The binder covers a surface of loops and adjoining helices on a DsbE family thiol:disulfide interchange protein from Rhodospirillaceae. This surface offers a hydrophobic patch around a tryptophan and a cysteine, a loop with accessible backbone groups, and several basic side chains.

Target sequence: MPSTLIDQPVPPTDLPGLRAGEAPLTDGEIKALAAKAPLLVNVFGSWCVPCRAEHPFLMELQKQGVTIIGLNQRDKPENAKAFLAALGDPFARIGIDAKGTASLEWGVYGVPETFVIDRAGTIRYRHVGAIDAEVLEEKLRPLLKSLAQ

Starting minibinder, 94 residues: SDEEEEARLLYRAEWLRRQREQQRVMAEMGRALLRRLRRAYRRLGPGDRARRALEREYRFWEELGESQPEHAREAREEYREELEEVERELRRLR

In silico complex, binder last:
């Protein structure tokens, strides 16, 4: 299987929601949200040290109106909720990937990873590792702006 | 087909090996970070503004550090068991 899905549709995804009352996260829902505006899918875990480092950039993007979907990889729900309570919750939807099977389908080998999804539901960019200021300003923001047009 | 099944199993096996290593690395990274934060926090006096900035971070990683070793052990064992299952299935195809 390819290690990247660039220029391919979001892969099959069907995950229980993390938060109270949260509907399951599906590839259909990801596509529906993306049709409104390009969005990010971020793979994270409470156990993931670099995920904390990137979190402020995710919060900034969310405050600026960017839709961010979280895939919570092989985590305990209570730990994931505590992580978000401590750092803020930038996610429009969060799916629980308890066994890592969605991460496997998305080609995610490490955490964190961030995918940019265009309005057709196509993966256009994959960032491996934590987002830093350079990646945010030089890659993510210009791409999101370009794909919104 | 058996060839498609084998390819999926090989990919899954490699993915599982990477997940096991990631858990080991994250646990080590967390411990190293906590040691650095604890040292910095202790060097600052109670009234130093830098100490308050570190306190949230230090307390977060202190709590996470205690739970990270247990998570890493459990996850690595689960990945090991999954990998053994995948490797048994690969042997059946060959």
């Amino acid at each position: 299987m390819p290690s990247t899905l660039i220029d391919q549709p979001v892969p099959p995804t069907d995950l229980p929601g993390l938060r109270a009352g949260e509907a399951p996260l599906t590839d259909g829902e990801i596509k529906a949200l993306a049709a409104k505006a390009p969005l990010l899918v971020n793979v994270f875990g409470s156990w993931c040290v670099p995920c904390r480092a990137e979190h402020p950039f995710l919060m900034e993007l969310q405050k600026q109106g960017v839709t961010i979907i979280g895939l919570n990889q092989r985590d305990k729900p209570e730990n994931a909720k505590a992580f978000l309570a401590a750092l803020g919750d930038p996610f429009a939807r969060i799916g629980i990937d308890a066994k890592g099977t969605a991460s496997l389908e998305w080609g995610v080998y490490g955490v964190p990873e961030t995918f940019v999804i265009d309005r057709a539901g196509t993966i256009r960019y994959r960032h491996v590792g934590a987002i830093d200021a350079e990646v945010l300003e030089e890659k993510l923001r210009p791409l999101l702006k370009s794909l919104a047009q | 087909s058996d060839e498609e099944e084998e390819a999926r199993l090989l990919y899954r096996a490699e993915w599982l090996r990477r997940q096991r290593e990631q858990q080991r690395v994250m646990a080590e990274m967390g411990r190293a970070l906590l040691r650095r934060l604890r040292r910095a926090y202790r060097r600052l006096g109670p009234g130093d503004r830098a100490r308050r900035a570190l306190e949230r971070e230090y307390r977060f990683w202190e709590e996470l550090g205690e739970s990270q070793p247990e998570h890493a052990r459990e996850a690595r064992e689960e990945y090991r068991e999954e990998l053994e299952e995948v490797e048994r299935e690969l042997r059946r195809l060959r």

Binder helix 1 runs from target Leu104 and Tyr109 to the patch at Trp47 through Pro50. Helix 2 also meets target Trp47 and pairs glutamates with target Arg52, Arg74 and Lys76. Each mutant is built on the template, meaning the best design so far, and compared with it. All structures and effects here come from computation, not experiment.

## Mutant 1: E57Q and L64F

E57Q with L64F leaves the score about level. Binder Gln57 trades the salt bridge to target Arg52 for a hydrogen bond and touches target Leu87. Phe64 lies against target Ser46 and Trp47, where leucine only grazed Ser46. The added packing may offset the lost charge pair. The template stays.

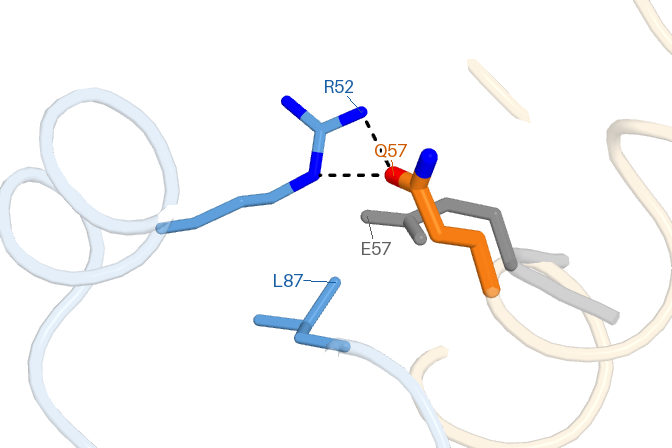
E57Q beside target Arg52 and Leu87, with the old binder laid onto the new pose, the old side chain gray, the new one orange and target residues blue. The close-ups each come from a single predicted structure, whose polar contacts are dashed; only those that persist from model to model count as bonds in the text.

## Mutant 2: R8Q and G30S

R8Q and G30S are computed to be neutral and are not kept. On helix 1, position 8 has no lasting target contact with either side chain, and position 30 only brushes target Val49, so neither seems placed to matter much.

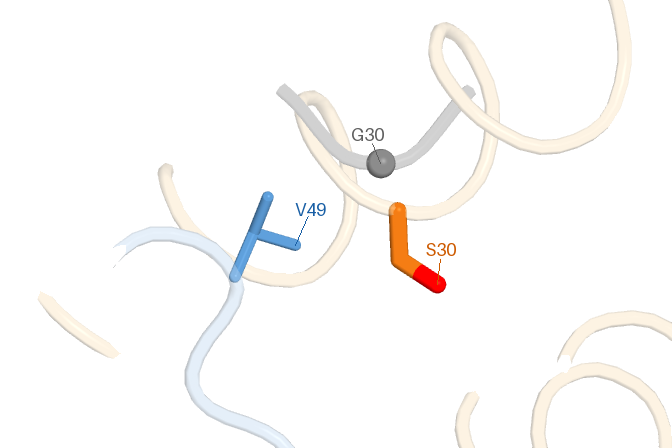
G30S next to target Val49.

## Mutant 3: W15F and L64S

With W15F and L64S, the modelled interface deteriorates. Binder Trp15 rests on target Gly100, Ser103, Leu104 and Tyr109 and hydrogen-bonds to the Val108 backbone. Phenylalanine occupies much the same site but lacks the indole NH for that bond. Ser64 gives up a marginal contact with target Ser46. Tryptophan looks like the greater loss, although the two are not separated.

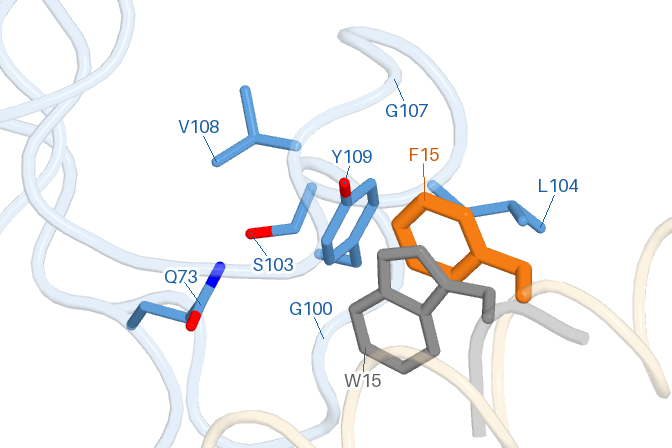
W15F among target Gly100, Ser103, Leu104, Val108 and Tyr109.

## Mutant 4: R18W and E78D

The R18W, E78D mutant is far inferior by the score. It cannot be placed reliably, so its contacts are unknown. In the template, binder Arg18 lies against target Tyr109, and Glu78 pairs with target Arg74. A bulky indole may fit poorly, or the shorter aspartate may fall short of its partner.

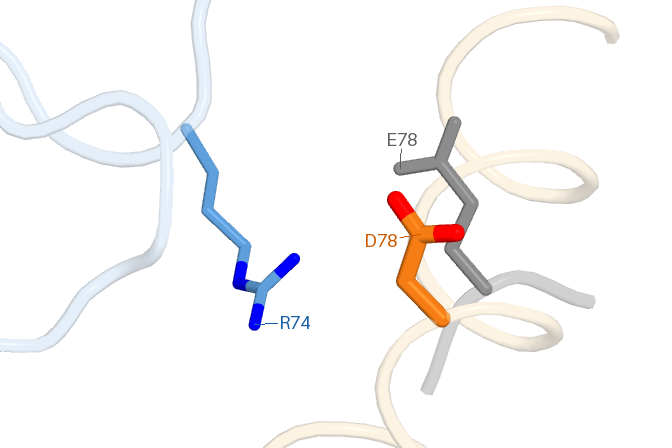
E78D with target Arg74.

## Mutant 5: Q19F and E82R

Q19F plus E82R makes no appreciable difference to the score, and the template stands. Binder Phe19 exchanges a hydrogen bond to the target Tyr109 backbone for packing against target Gln73 and Val108 through Gly110. Arg82 loses the salt bridge to target Arg74 but bonds to the target Lys99 backbone. The exchanges appear to balance.

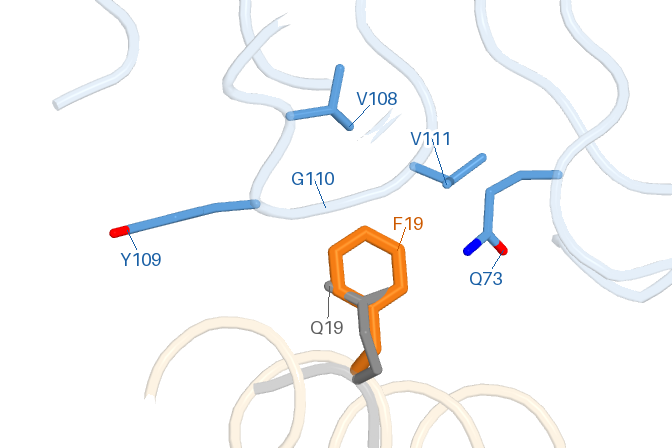
Q19F beside target Gln73, Val108, Tyr109 and Gly110.

## Mutant 6: Y11F and E57D

Y11F with E57D is expected to bind about as well as the template, which is retained. Binder Phe11 still contacts target Met1, Leu104 and Tyr109, losing the hydrogen bond to the Leu104 backbone. Asp57 preserves the salt bridge to target Arg52 with less packing. The hydroxyl at 11 thus appears dispensable.

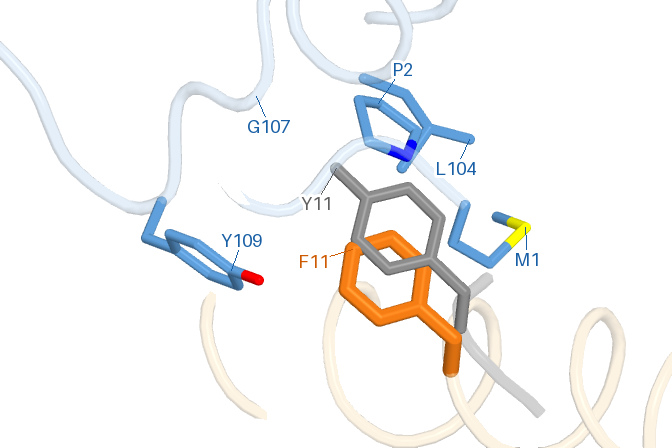
Y11F near target Met1, Leu104 and Tyr109.

## Mutant 7: M26L and H71R

M26L and H71R are computed to be strongly unfavorable, and no dependable complex emerges. In the template, binder Met26 fits against target Trp47, Cys48 and Pro50, and His71 also touches that tryptophan. Branched leucine may not follow this surface as flexible methionine does, while arginine brings positive charge toward a basic region. Either could be responsible.

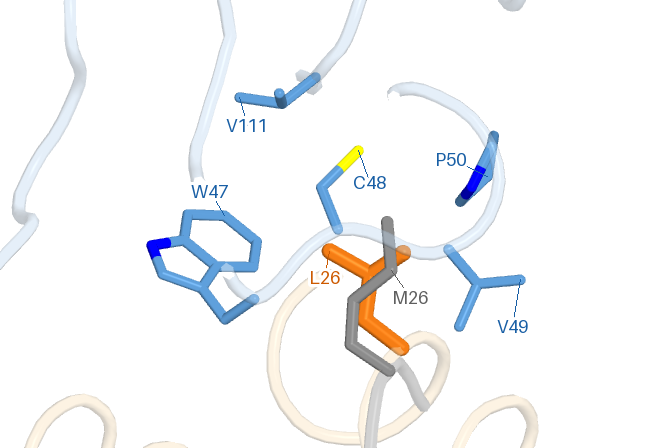
M26L with target Trp47, Cys48, Val49 and Pro50.

## Mutant 8: L16Y and M29L

The modelled interface improves with L16Y and M29L. Binder Tyr16 just reaches target Leu104, where leucine had no stable contact. Leu29 keeps methionine's contact with target Val49 but not Pro50. These small changes do not readily explain the gain. It may arise on helix 2, where binder Trp61 now meets target Phe83 and Ser67 hydrogen-bonds to target Asn79. Both substitutions enter the template.

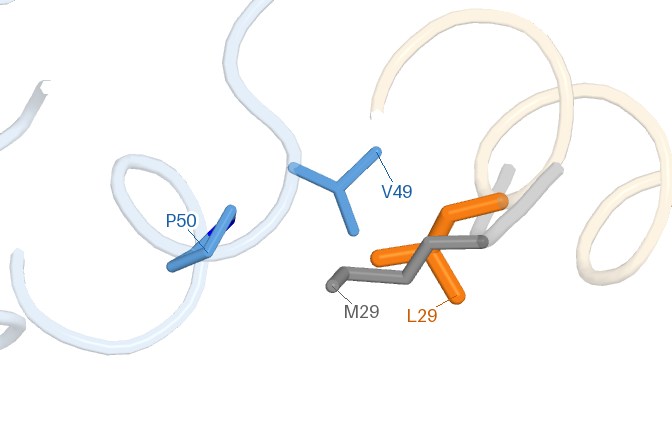
M29L beside target Val49 and Pro50.

## Mutant 9: Y11E and Y79H

Y11E with Y79H is expected to be a much weaker binder, and its placement is uncertain. Template Tyr11 packs against target Leu104 and Tyr79 against target Arg74, each adding a hydrogen bond. Since phenylalanine is tolerated at 11, replacing the ring with a charge beside leucine is a plausible cost, though the smaller His79 may contribute.

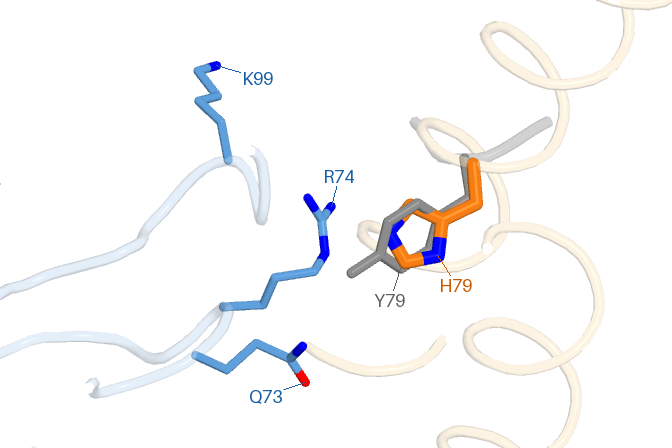
Y79H near target Gln73, Arg74 and Lys99.

## Mutant 10: L64T and H71N

The L64T, H71N mutant is superior by the score. Binder Thr64 contacts target Asn79, as leucine does in the template. Asn71 leaves histidine's partners, target Trp47 and Arg74, for Lys76. Elsewhere, binder Leu33 and Glu57 gain packing on target Arg52, and Arg56 on target Ala86. The smaller polar residues may let the helices settle more closely. This mutant becomes the template.

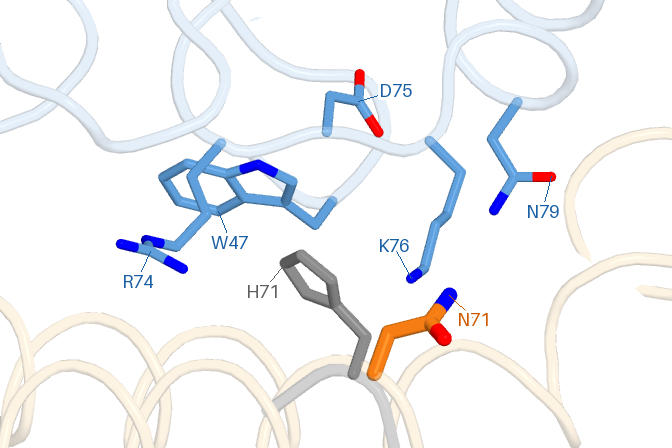
H71N among target Trp47, Arg74, Lys76 and Asn79.

## Mutant 11: Q23R and L33Y

Q23R and L33Y are computed to be unfavorable. Binder Gln23 hardly reaches target Trp47, whereas arginine lies against it and bonds to the target Arg74 backbone. Tyr33 retains target Val49 but loses leucine's contact with Arg52. Extra bulk at 33, or positive charge near target Arg74, may outweigh the new contacts.

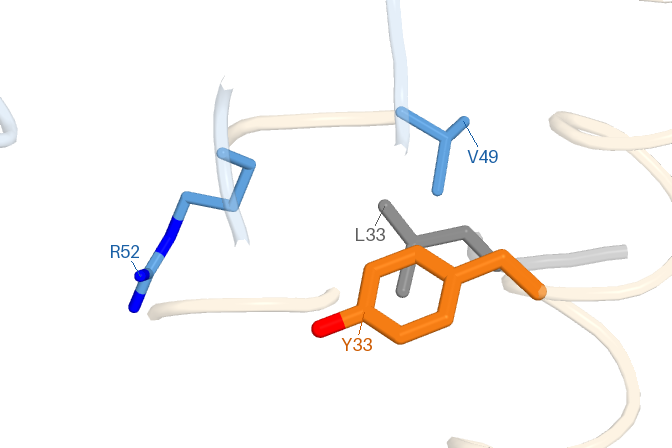
L33Y beside target Val49 and Arg52.

## Mutant 12: Q23R and R56A

Pairing Q23R with R56A gives a mutant that is inferior by the score. Binder Arg23 makes the same new contacts, while Ala56 loses arginine's hold on target Ala86. Two setbacks sharing Q23R cast suspicion on it, but neither isolates it.

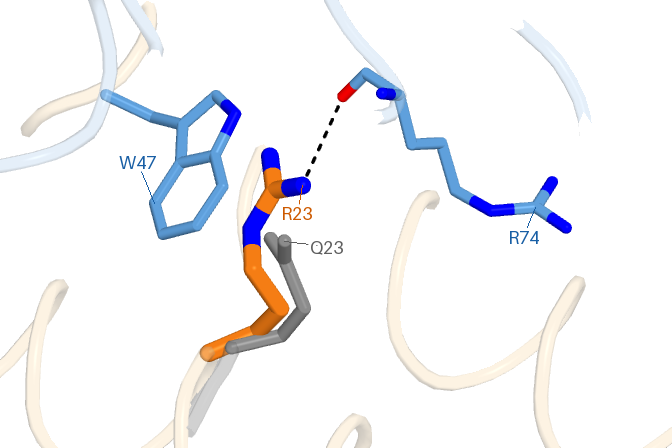
Q23R with target Trp47 and Arg74.

## Mutant 13: L33Y and Q68N

Under L33Y and Q68N, the modelled interface deteriorates sharply. Binder Tyr33 again loses target Arg52. Gln68 hydrogen-bonds to target Ser46 and leans on Trp47, and asparagine, one methylene shorter, does neither. The larger drop than in mutant 11 suggests that reach matters at 68.

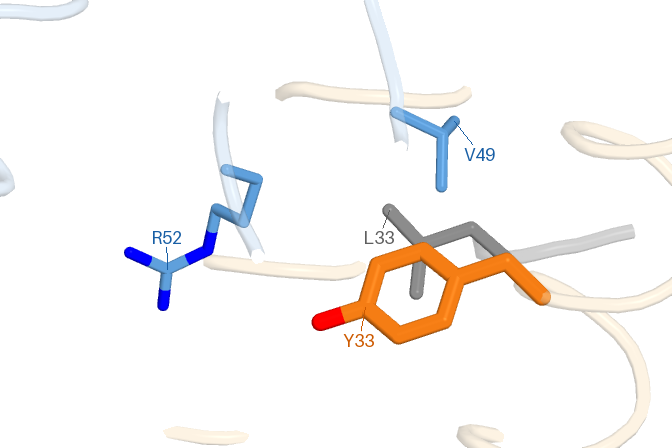
L33Y near target Val49 and Arg52.

## Mutant 14: Q22R and M26Q

A much weaker binder is expected from Q22R with M26Q. Binder Gln22 contacts target Trp47, Gly110 and Val111 and bonds to the Val111 backbone. Arginine keeps only Gly110 of these, bonding instead to target Gln73 and the Tyr109 backbone. Gln26 retains target Trp47 but loses Cys48 and Pro50, consistent with an amide suiting this nonpolar patch poorly. Both substitutions may contribute.

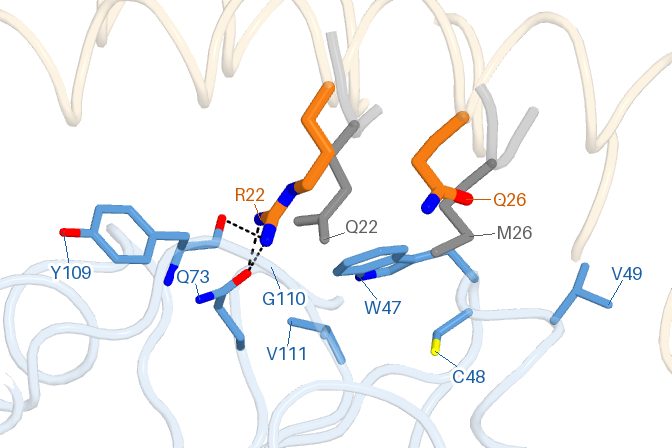
Q22R and M26Q among target Trp47, Cys48, Gln73, Tyr109, Gly110 and Val111.

## Mutant 15: E74A and E78H

E74A with E78H is computed to be unfavorable. Binder Glu74 and Glu78 form salt bridges with target Lys76 and Arg74, respectively, and both bridges disappear. His78 still touches target Arg74, and the Ala74 backbone bonds to it, but these contacts apparently cannot replace charge pairing.

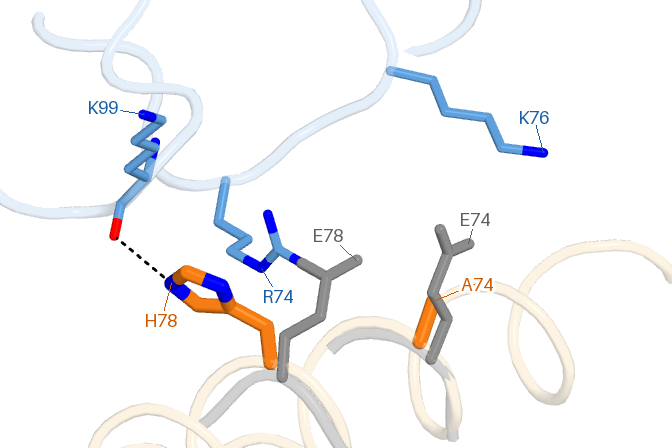
E78H and E74A with target Arg74, Lys76 and Lys99.

## Mutant 16: E4W and R18W

By the score, E4W with R18W is far inferior, and it yields no trustworthy bound structure. Binder Glu4 has no persistent target contact, whereas Arg18 both packs against and hydrogen-bonds to target Tyr109. Together with mutant 4, this makes R18W the likelier cause.

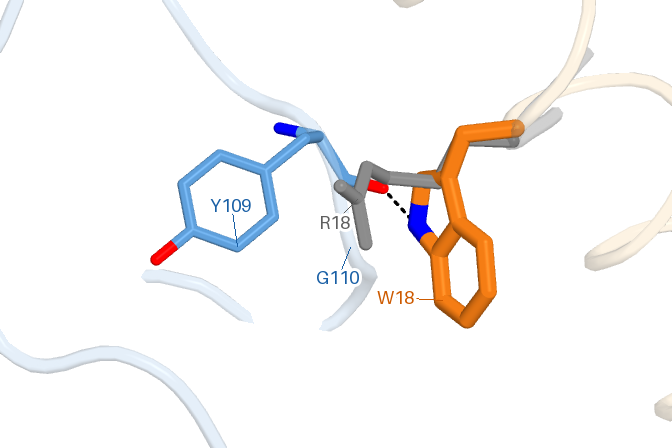
R18W beside target Tyr109 and Gly110.

## The resulting design

The best design overall is mutant 10, which carries L16Y, M29L, L64T and H71N. It is superior to the start by the score, and its interface is predicted with confidence.

Final sequence: SDEEEEARLLYRAEWYRRQREQQRVMAELGRALLRRLRRAYRRLGPGDRARRALEREYRFWEETGESQPENAREAREEYREELEEVERELRRLR

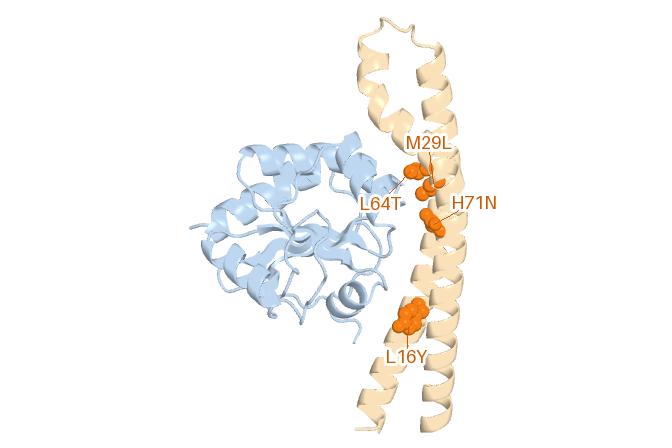
The final complex, with the target pale blue, the binder pale orange and side chains that differ from the start as orange spheres.

Because substitutions come in pairs, preferences at single positions are inferences. On binder helix 1, the predictions favor an aromatic ring at 11 against target Leu104, tryptophan at 15 and glutamine at 22 to bond with the target loop backbone, and arginine at 18 against target Tyr109. The target's hydrophobic patch is best served by methionine at 26, with leucines at 29 and 33.

On helix 2, they favor glutamine at 68 to reach target Ser46 and Trp47, compact polar residues at 64 and 71, and glutamates at 74 and 78 facing target Lys76 and Arg74. Binder Phe60, never varied, packs around target Phe83, and Tyr79 lies on target Arg74. Position 57 tolerates glutamate, aspartate or glutamine opposite target Arg52.

The predictions disfavor designs that put tryptophan at 18, tyrosine at 33, an acid at 11 or arginine at 22, 23 or 71, as well as those that replace Met26, shorten Gln68 or remove the acids at 74 and 78.